The target is a chemoreceptor zinc-binding domain-containing protein from Sphingomonadaceae, and the sequence used here may be just one domain of it.

Target sequence: MGLSHKQVAKGRDVSNVEMVEQINNAIGAHGSWKLKLRVAMSSGSSEIDPDRACRDDKCPFGRWIHGDAIDPVTKQGKPYQVVRRLHAEFHQTAANVLRHAISARRTEAEQLFTGEFAERSEKLVRALAKWKGELL

The binder is a 94-residue minibinder with this starting sequence: MDKKLKIKVELPGGSTLEIELEVSDDGSQILRLKLDDDDSTVKDIALNDKEEAIEIIDEVMEYVEQALEPKGDEDLAVKVRDKLQSMKDLVKSQ

Backbone model:
């Protein structure tokens, strides 16, 4: 069992590769939400349910960050906890933009999109980048 | 004659993006966008507003560039950017 501590250190390198990949995908998926919201504002409709959009455990990153792939030591760390909170706040504001967009409140949707949503999006991306930098 | 520009791209993480611009001889235009990922799909959009079409194409360009950046697939990124720019140029020429 003594070599398992060194294997944990080696597993951290493998785990860091997975975590960096998940973080990179999350940054890209953040742009996917920007596109979805812009389309919804332009068309006034969306097939996306806002009540589902506000959930932080339904997207691929959300399933990963809430799942068992992340070891308990990482889940106790500040970077994980900050990202998990900001990701939840991102989904809440994204859902609010969407609700405005599909309810004929385009001006309100655009104001929220360029205001609070943009701010929460920037905070999430910065937190993801900081976490990735600590893993590299 | 009708003009049609289309690109479909498979992105890291398994999502697919398809965007098509069709411009008819009378100058009408349809922008069709499909983004298929695990949680949601954006389906076809008919846009008759030139400025909105350009905004959507720009947002697609930003999304694809961000999604491809970590993998460093510059050849694909250039191909996608060039096609999207061609779509914008076609919209502007109407």
């Amino acid at each position: 069992m003594g070599l398992s501590h060194k294997q944990v250190a080696k597993g951290r390198d493998v785990s860091n590769v997975e975590m960096v990949e998940q973080i990179n995908n999350a940054i890209g998926a953040h742009g996917s939400w920007k596109l979805k919201l812009r389309v919804a504002m332009s068309s006034g409709s969306s097939e996306i349910d806002p009540d589902r959009a506000c959930r932080d455990d339904k997207c691929p990153f959300g399933r990963w960050i809430h799942g068992d792939a992340i070891d308990p030591v990482t889940k106790q760390g500040k970077p994980y906890q900050v990202v998990r909170r900001l990701h939840a706040e991102f989904h809440q504001t994204a859902a609010n933009v969407l609700r405005h967009a599909i309810s004929a409140r385009r001006t309100e949707a655009e104001q929220l999109f360029t205001g609070e949503f943009a701010e929460r999006s920037e905070k999430l991306v910065r937190a993801l980048a900081k976490w990735k930098g600590e893993l590299l | 004659m009708d003009k049609k520009l289309k690109i479909k791209v498979e992105l890291p993480g398994g999502s697919t993006l398809e965007i098509e611009l069709e411009v008819s001889d009378d100058g009408s235009q349809i922008l069709r966008l499909k983004l298929d990922d695990d949680d949601s799909t954006v389906k076809d959009i008919a846009l008759n507003d030139k400025e909105e079409a350009i905004e959507i194409i720009d947002e697609v360009m930003e999304y694809v560039e961000q999604a491809l950046e970590p993998k460093g697939d510059e050849d694909l990124a250039v191909k996608v950017r060039d096609k999207l720019q061609s779509m914008k140029d076609l919209v502007k020429s109407q």

The site lies mainly along a helical stretch of the target from Asn24 to Ser42, with neighbors such as Pro60 and Arg106. The binder faces it with a helix, two strands and the loop between those strands. All structures and outcomes here are computed, and no affinity has been measured. Each step modifies the running best, initially the starting design, and is compared with it.

Q: Binder strand residue Leu35 grazes target Ser32 and Lys36, while binder loop residue Ser40 hydrogen-bonds to Lys36 and lies against target Ile48. What do p.Leu35Met and p.Ser40Gly do together?

A: The pair is predicted to be neutral and is set aside. Met35 rests against target Leu35 and Lys36, while Gly40 gives up the hydrogen bond and the Ile48 contact. A gain may offset a loss, or both may matter little.

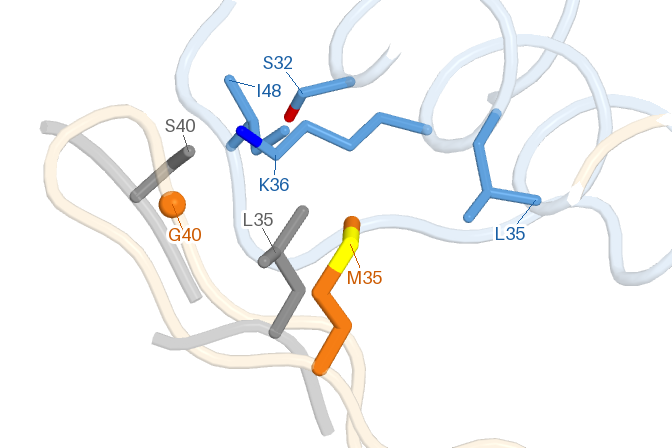
The substitutions p.Leu35Met and p.Ser40Gly near target Ser32, Leu35, Lys36 and Ile48, with old side chains gray, new ones orange and target residues blue. Only one of the repeated predictions is pictured each time, with dashes for its possible hydrogen bonds; the text counts only contacts that most of the models share.

Q: On the binder helix, Glu55 forms a salt bridge with target Arg38. How does p.Glu55Gln fare?

A: Affinity is expected to stay about the same, so Glu55 remains. Gln55 is similar in size but uncharged, and still leans on Arg38, suggesting that the charge is dispensable.

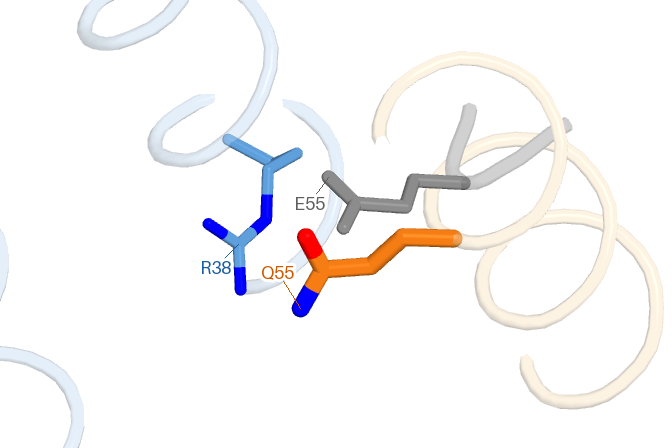
The substitution p.Glu55Gln beside target Arg38.

Q: Binder loop residue Asp39 skims target Arg52, Cys59 and Pro60, and binder helix residue Val60 contacts target Leu35. What follows from p.Asp39Ile with p.Val60Leu?

A: Together they are expected to reduce affinity, and neither is kept. Ile39 meets target Trp33, and Leu60 retains the contact with target Leu35. These contacts show no obvious fault, and this step cannot separate the two substitutions.

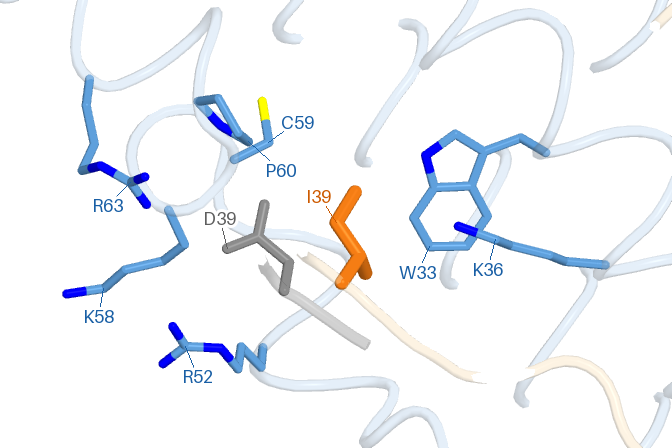
The substitution p.Asp39Ile among target Trp33, Arg52, Cys59 and Pro60.

Q: Binder loop residue Asp37 hydrogen-bonds to target Ser32 and pairs with target Lys36, while binder helix residue Glu62 pairs with target Lys34. What about p.Asp37His plus p.Glu62Lys?

A: This combination is predicted to be deleterious and is dropped. Neither new residue keeps a lasting hold on the target, although binder Gln66 gains contact with target Ile27. Losing two salt bridges and putting a positive charge near Lys34 probably costs more, but each substitution's share is unknown.

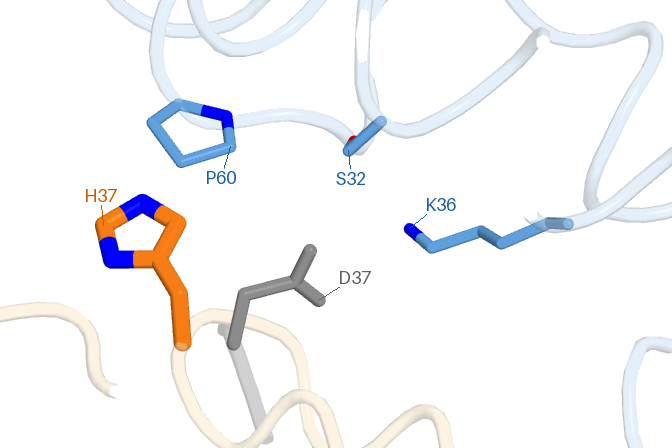
The substitution p.Asp37His with target Ser32, Lys36 and Pro60.

Q: What happens when p.Glu55Ser shortens the binder side chain that forms a salt bridge with target Arg38?

A: The substitution is predicted to be neutral, leaving the running best as it is. Ser55 hydrogen-bonds to Arg38, so a small, uncharged partner apparently serves about as well as the acid.

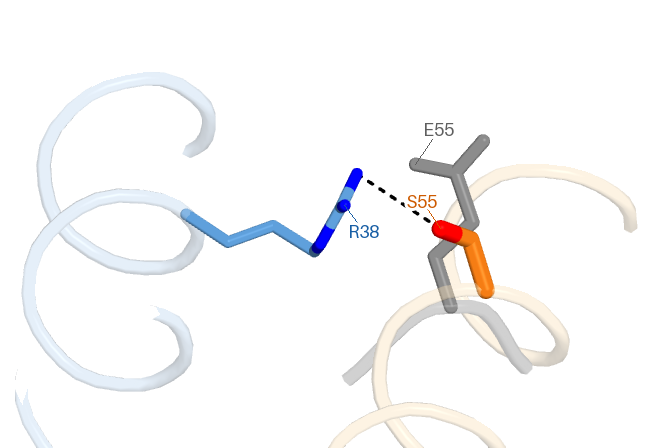
The substitution p.Glu55Ser next to target Arg38.

Q: Binder Leu35 makes only light contact with target Ser32 and Lys36. What is the effect of p.Leu35Phe?

A: It is expected to reduce affinity and is not kept. Phe35 presses against target Leu35 and Lys36. Binder Lys43 and Glu52 gain contacts with target Val39 and Ser42, respectively, but binder Glu62 loses its salt bridge to target Lys34. The rigid ring may shift the binder in a way that flexible methionine does not.

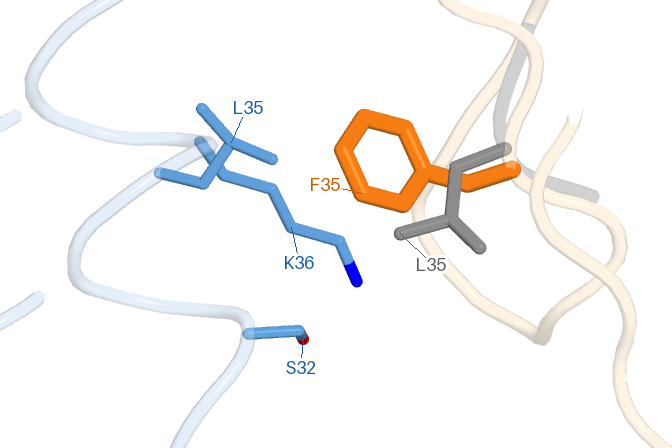
The substitution p.Leu35Phe near target Ser32, Leu35 and Lys36.

Q: Ala67, on the binder helix, has no persistent contact with the target. What does p.Ala67Lys bring?

A: Lysine here is predicted to be deleterious, so alanine stays. Lys67 only brushes target Gly28, and binder Asp38 loses contact with target Pro60. A long, charged side chain may fit poorly here, though the contacts give little explanation.

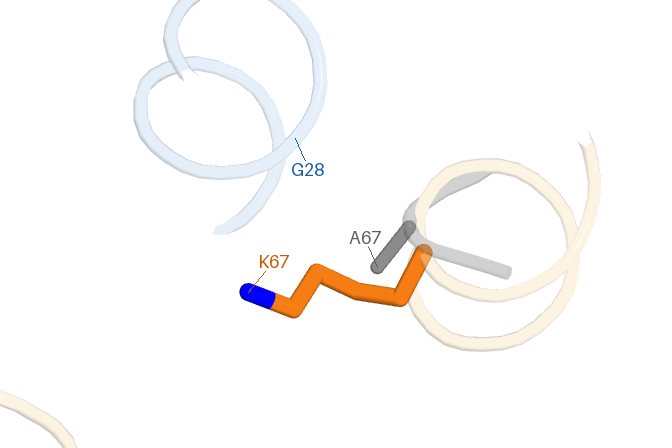
The substitution p.Ala67Lys opposite target Gly28.

Q: Binder Glu59 lies against target Lys34, Leu35 and Arg38, forming a salt bridge with the arginine, and binder Tyr63 covers target Gly31 and Ser32. How do p.Glu59Phe and p.Tyr63Asn perform together?

A: The pair is expected to reduce affinity and is discarded. Phe59 keeps the three neighbors, without the salt bridge, and reaches target Phe113. Asn63 leaves Gly31 and Ser32 to hydrogen-bond with Lys34, which loses its salt bridge to binder Glu62. Glycine leaves a flat patch on a helix that suits a ring, so removing the tyrosine may hurt, but bulk at binder position 59 could also be responsible.

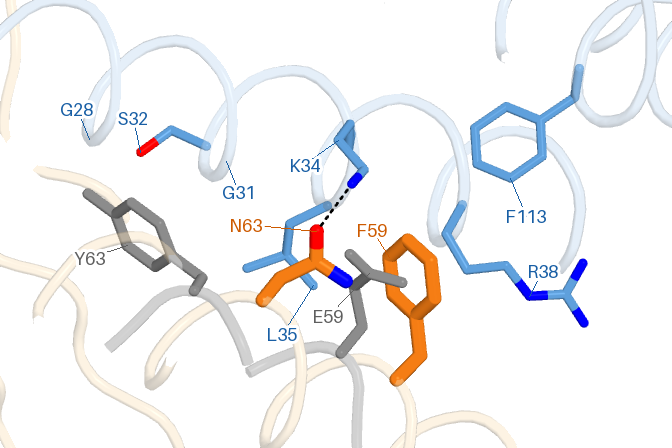
The substitutions p.Glu59Phe and p.Tyr63Asn with target Gly31, Ser32, Lys34, Leu35, Arg38 and Phe113.

Q: Binder Glu55 pairs with target Arg38, and binder Pro70, farther along the helix, touches target Asn24. What comes of p.Glu55Gly with p.Pro70Asn?

A: Little change in affinity is expected, and the running best stands. Gly55 and Asn70 merely graze target Arg38 and Ile27, respectively, while binder Glu52 gains a hydrogen bond to target Ser42. Neither original side chain appears essential, although the new bond could mask a loss.

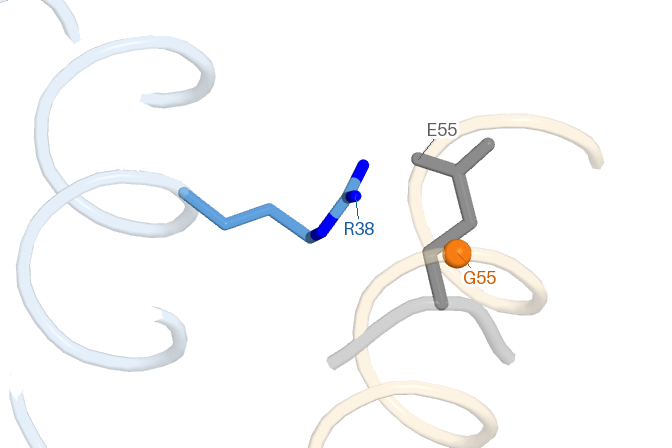
The substitution p.Glu55Gly beside target Arg38.

Q: Binder Asp39 sits loosely by target Arg52, Cys59 and Pro60. What does p.Asp39Ile do alone?

A: By itself it is predicted to be neutral, and it is not adopted. Ile39 nestles against target Trp33 and Cys59 to no evident advantage. This points to p.Val60Leu, alone or in combination, as the earlier problem, perhaps because leucine crowds target Leu35.

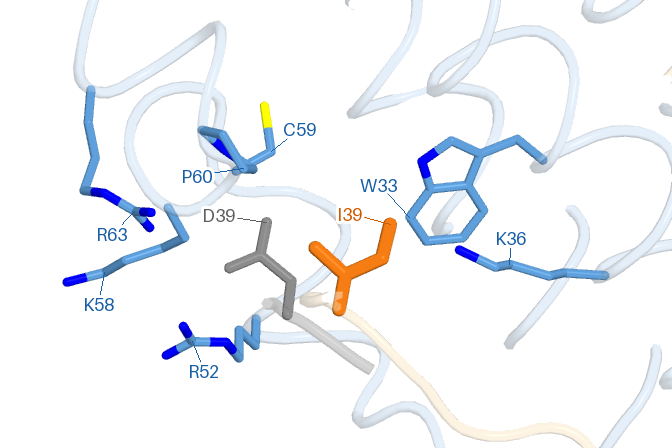
The substitution p.Asp39Ile near target Trp33, Cys59 and Pro60.

Q: Binder Glu59 contacts target Lys34 and Leu35 and has a salt bridge to target Arg38. How does p.Glu59Thr fare?

A: It is expected to enhance affinity, and this design becomes the running best. Thr59 keeps the Lys34 and Leu35 contacts and hydrogen-bonds to Arg38. Binder Glu52 now touches and hydrogen-bonds to target Ser42, and binder Glu55 settles against Arg38. Compact threonine, with a methyl for packing and a hydroxyl for bonding, may let the helices fit together better.

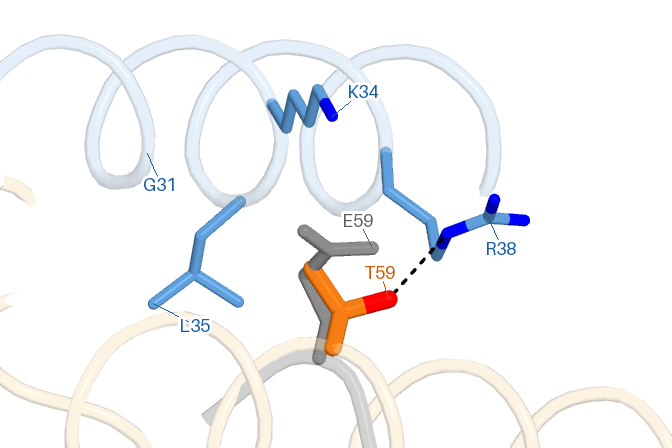
The substitution p.Glu59Thr with target Gly31, Lys34, Leu35 and Arg38.

Q: With Thr59 in place, binder Glu55 both leans on target Arg38 and pairs with its charge. What does p.Glu55Leu change?

A: The result is predicted to be neutral, so the running best is unchanged. Leu55 lies along Arg38, whose hydrocarbon stem offers a nonpolar surface. Once more, the salt bridge seems optional.

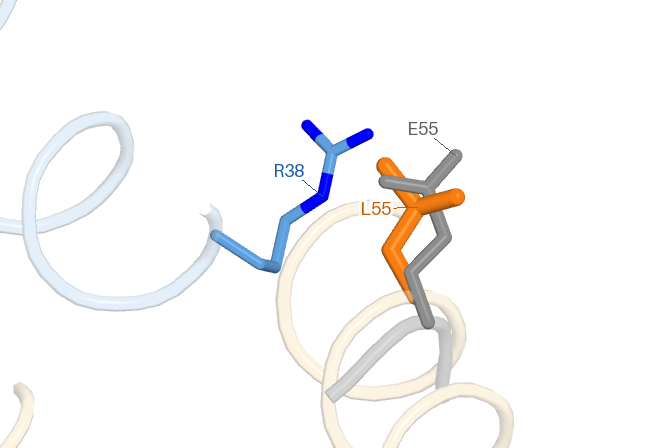
The substitution p.Glu55Leu alongside target Arg38.

Q: Binder Glu55 still pairs with target Arg38, while binder helix residue Lys71 makes no regular target contact. What about p.Glu55Leu together with p.Lys71His?

A: This pair is predicted to be beneficial, and both substitutions enter the running best. Leu55 rests on Arg38, and His71 reaches target Asn24. Binder Gln66 gains a hydrogen bond to the backbone of target Ile27, and binder Ile56 and Tyr63 add contacts with target Val39 and Leu35, respectively. Binder Asp38 loses a salt bridge to target Arg63. Since p.Glu55Leu alone made little difference, histidine probably drives the gain by anchoring this end of the helix, though it is not tested alone.

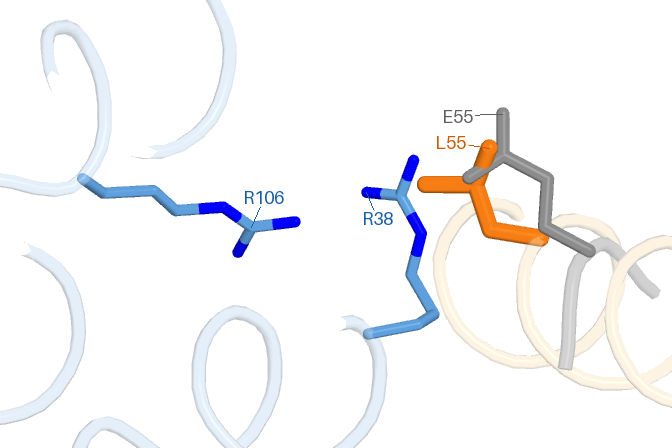
The substitution p.Glu55Leu with target Arg38 and Arg106.

Q: Binder Glu52 hydrogen-bonds to target Ser42 and forms a salt bridge with target Arg106, and binder Ile56 contacts target Arg38 and Val39. What results from shortening both through p.Glu52Asp and p.Ile56Val?

A: Affinity is expected to remain similar, and neither is carried forward. Asp52 preserves both interactions, while Val56 keeps only Arg38. New contacts from binder Leu47 to target Ser42 and Ser43 may help compensate.

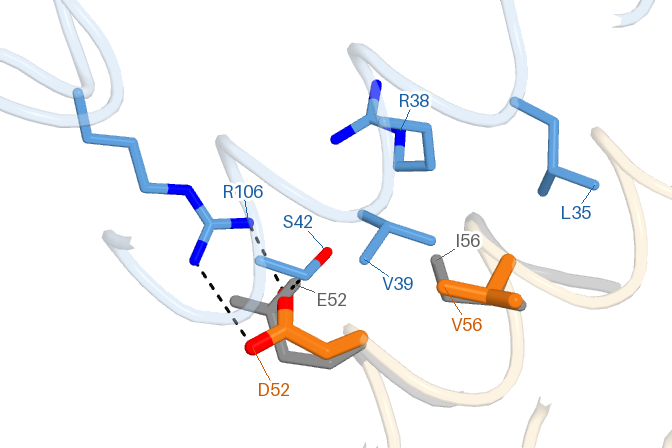
The substitutions p.Glu52Asp and p.Ile56Val near target Arg38, Val39, Ser42 and Arg106.

Q: Binder Glu52 links target Ser42 and Arg106. How does p.Glu52Asp do on its own?

A: It is predicted to be neutral, and glutamate is retained. Asp52 reaches both partners, suggesting that either acid is long enough. Elsewhere, binder Asp39 gains a hydrogen bond to target Trp33, while binder Gln66 loses its bond to target Ile27.

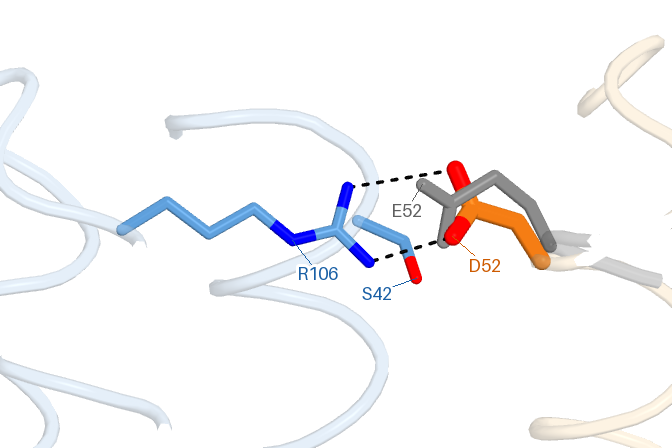
The substitution p.Glu52Asp with target Ser42 and Arg106.

Q: Ile45, on a binder strand, sits against target Val39. What is the effect of p.Ile45Val?

A: No clear change in affinity is expected, so isoleucine stays. Val45 still meets Val39, and binder Leu47 gains contact with target Ser42. Either branched, nonpolar side chain seems sufficient.

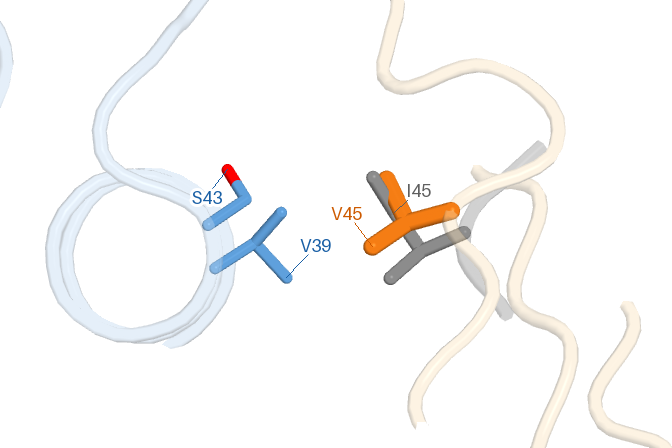
The substitution p.Ile45Val near target Val39 and Ser43.

Q: Binder loop residue Lys43 just brushes target Glu47, and binder Glu52 engages target Ser42 and Arg106. What do p.Lys43Thr and p.Glu52Asp yield together?

A: They are predicted to be neutral and are not adopted. Thr43 contacts target Val39, and Asp52 again keeps both partners. As aspartate alone changes little, the added threonine contact probably contributes little too.

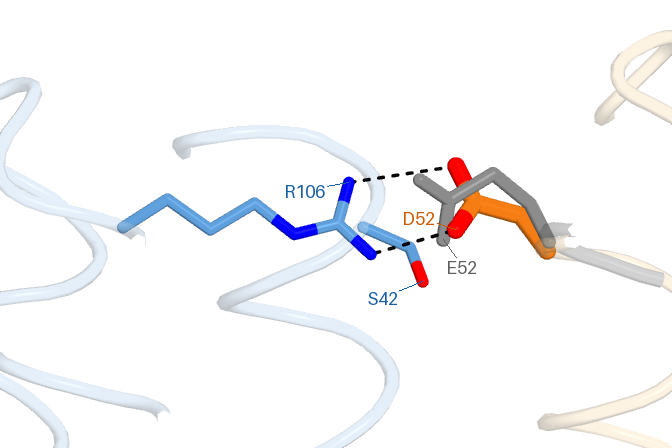
The substitution p.Glu52Asp beside target Ser42 and Arg106.

The best design overall carries p.Glu55Leu, p.Glu59Thr and p.Lys71His. It is predicted to bind far better than the starting design, with a confidently modelled interface.

Final sequence: MDKKLKIKVELPGGSTLEIELEVSDDGSQILRLKLDDDDSTVKDIALNDKEEAILIIDTVMEYVEQALEPHGDEDLAVKVRDKLQSMKDLVKSQ

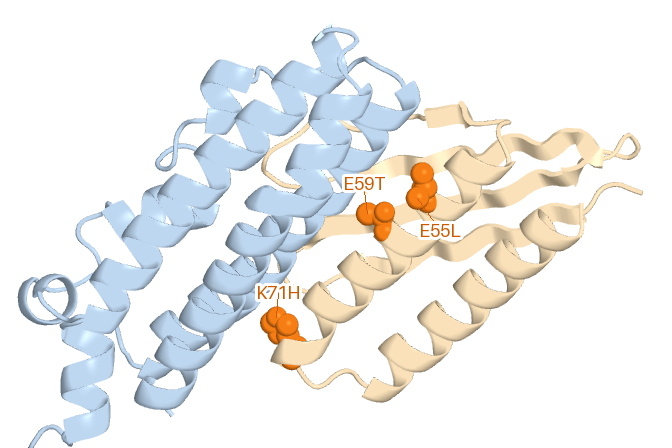
The final complex, with the target pale blue, the binder pale orange and side chains that differ from the start as orange spheres.

For this target, the predictions favor a nonpolar center flanked by acids. Binder Leu33, Val60 and Tyr63 gather around target Leu35, with the tyrosine also covering target Gly31 and Ser32, while binder Ile45 and Ile56 meet target Val39. Binder position 59 favors compact threonine over glutamate. Toward one end of the helix, binder Gln66, Pro70 and His71 engage target Asn24 and Ile27, and histidine appears preferable to lysine at 71.

Around this center, the favored design keeps acids at binder positions 37, 62 and 52, facing target Lys36, Lys34 and Arg106, respectively. Either acid serves at 52, valine can stand in at 45, and position 55 accepts charged, polar or nonpolar side chains.

The predictions argue against phenylalanine at binder position 35, lysine at 67 and probably leucine at 60. They also disfavor histidine at 37 combined with lysine at 62, and phenylalanine at 59 combined with asparagine at 63. Close fit along the target helix appears to count for more than added bulk.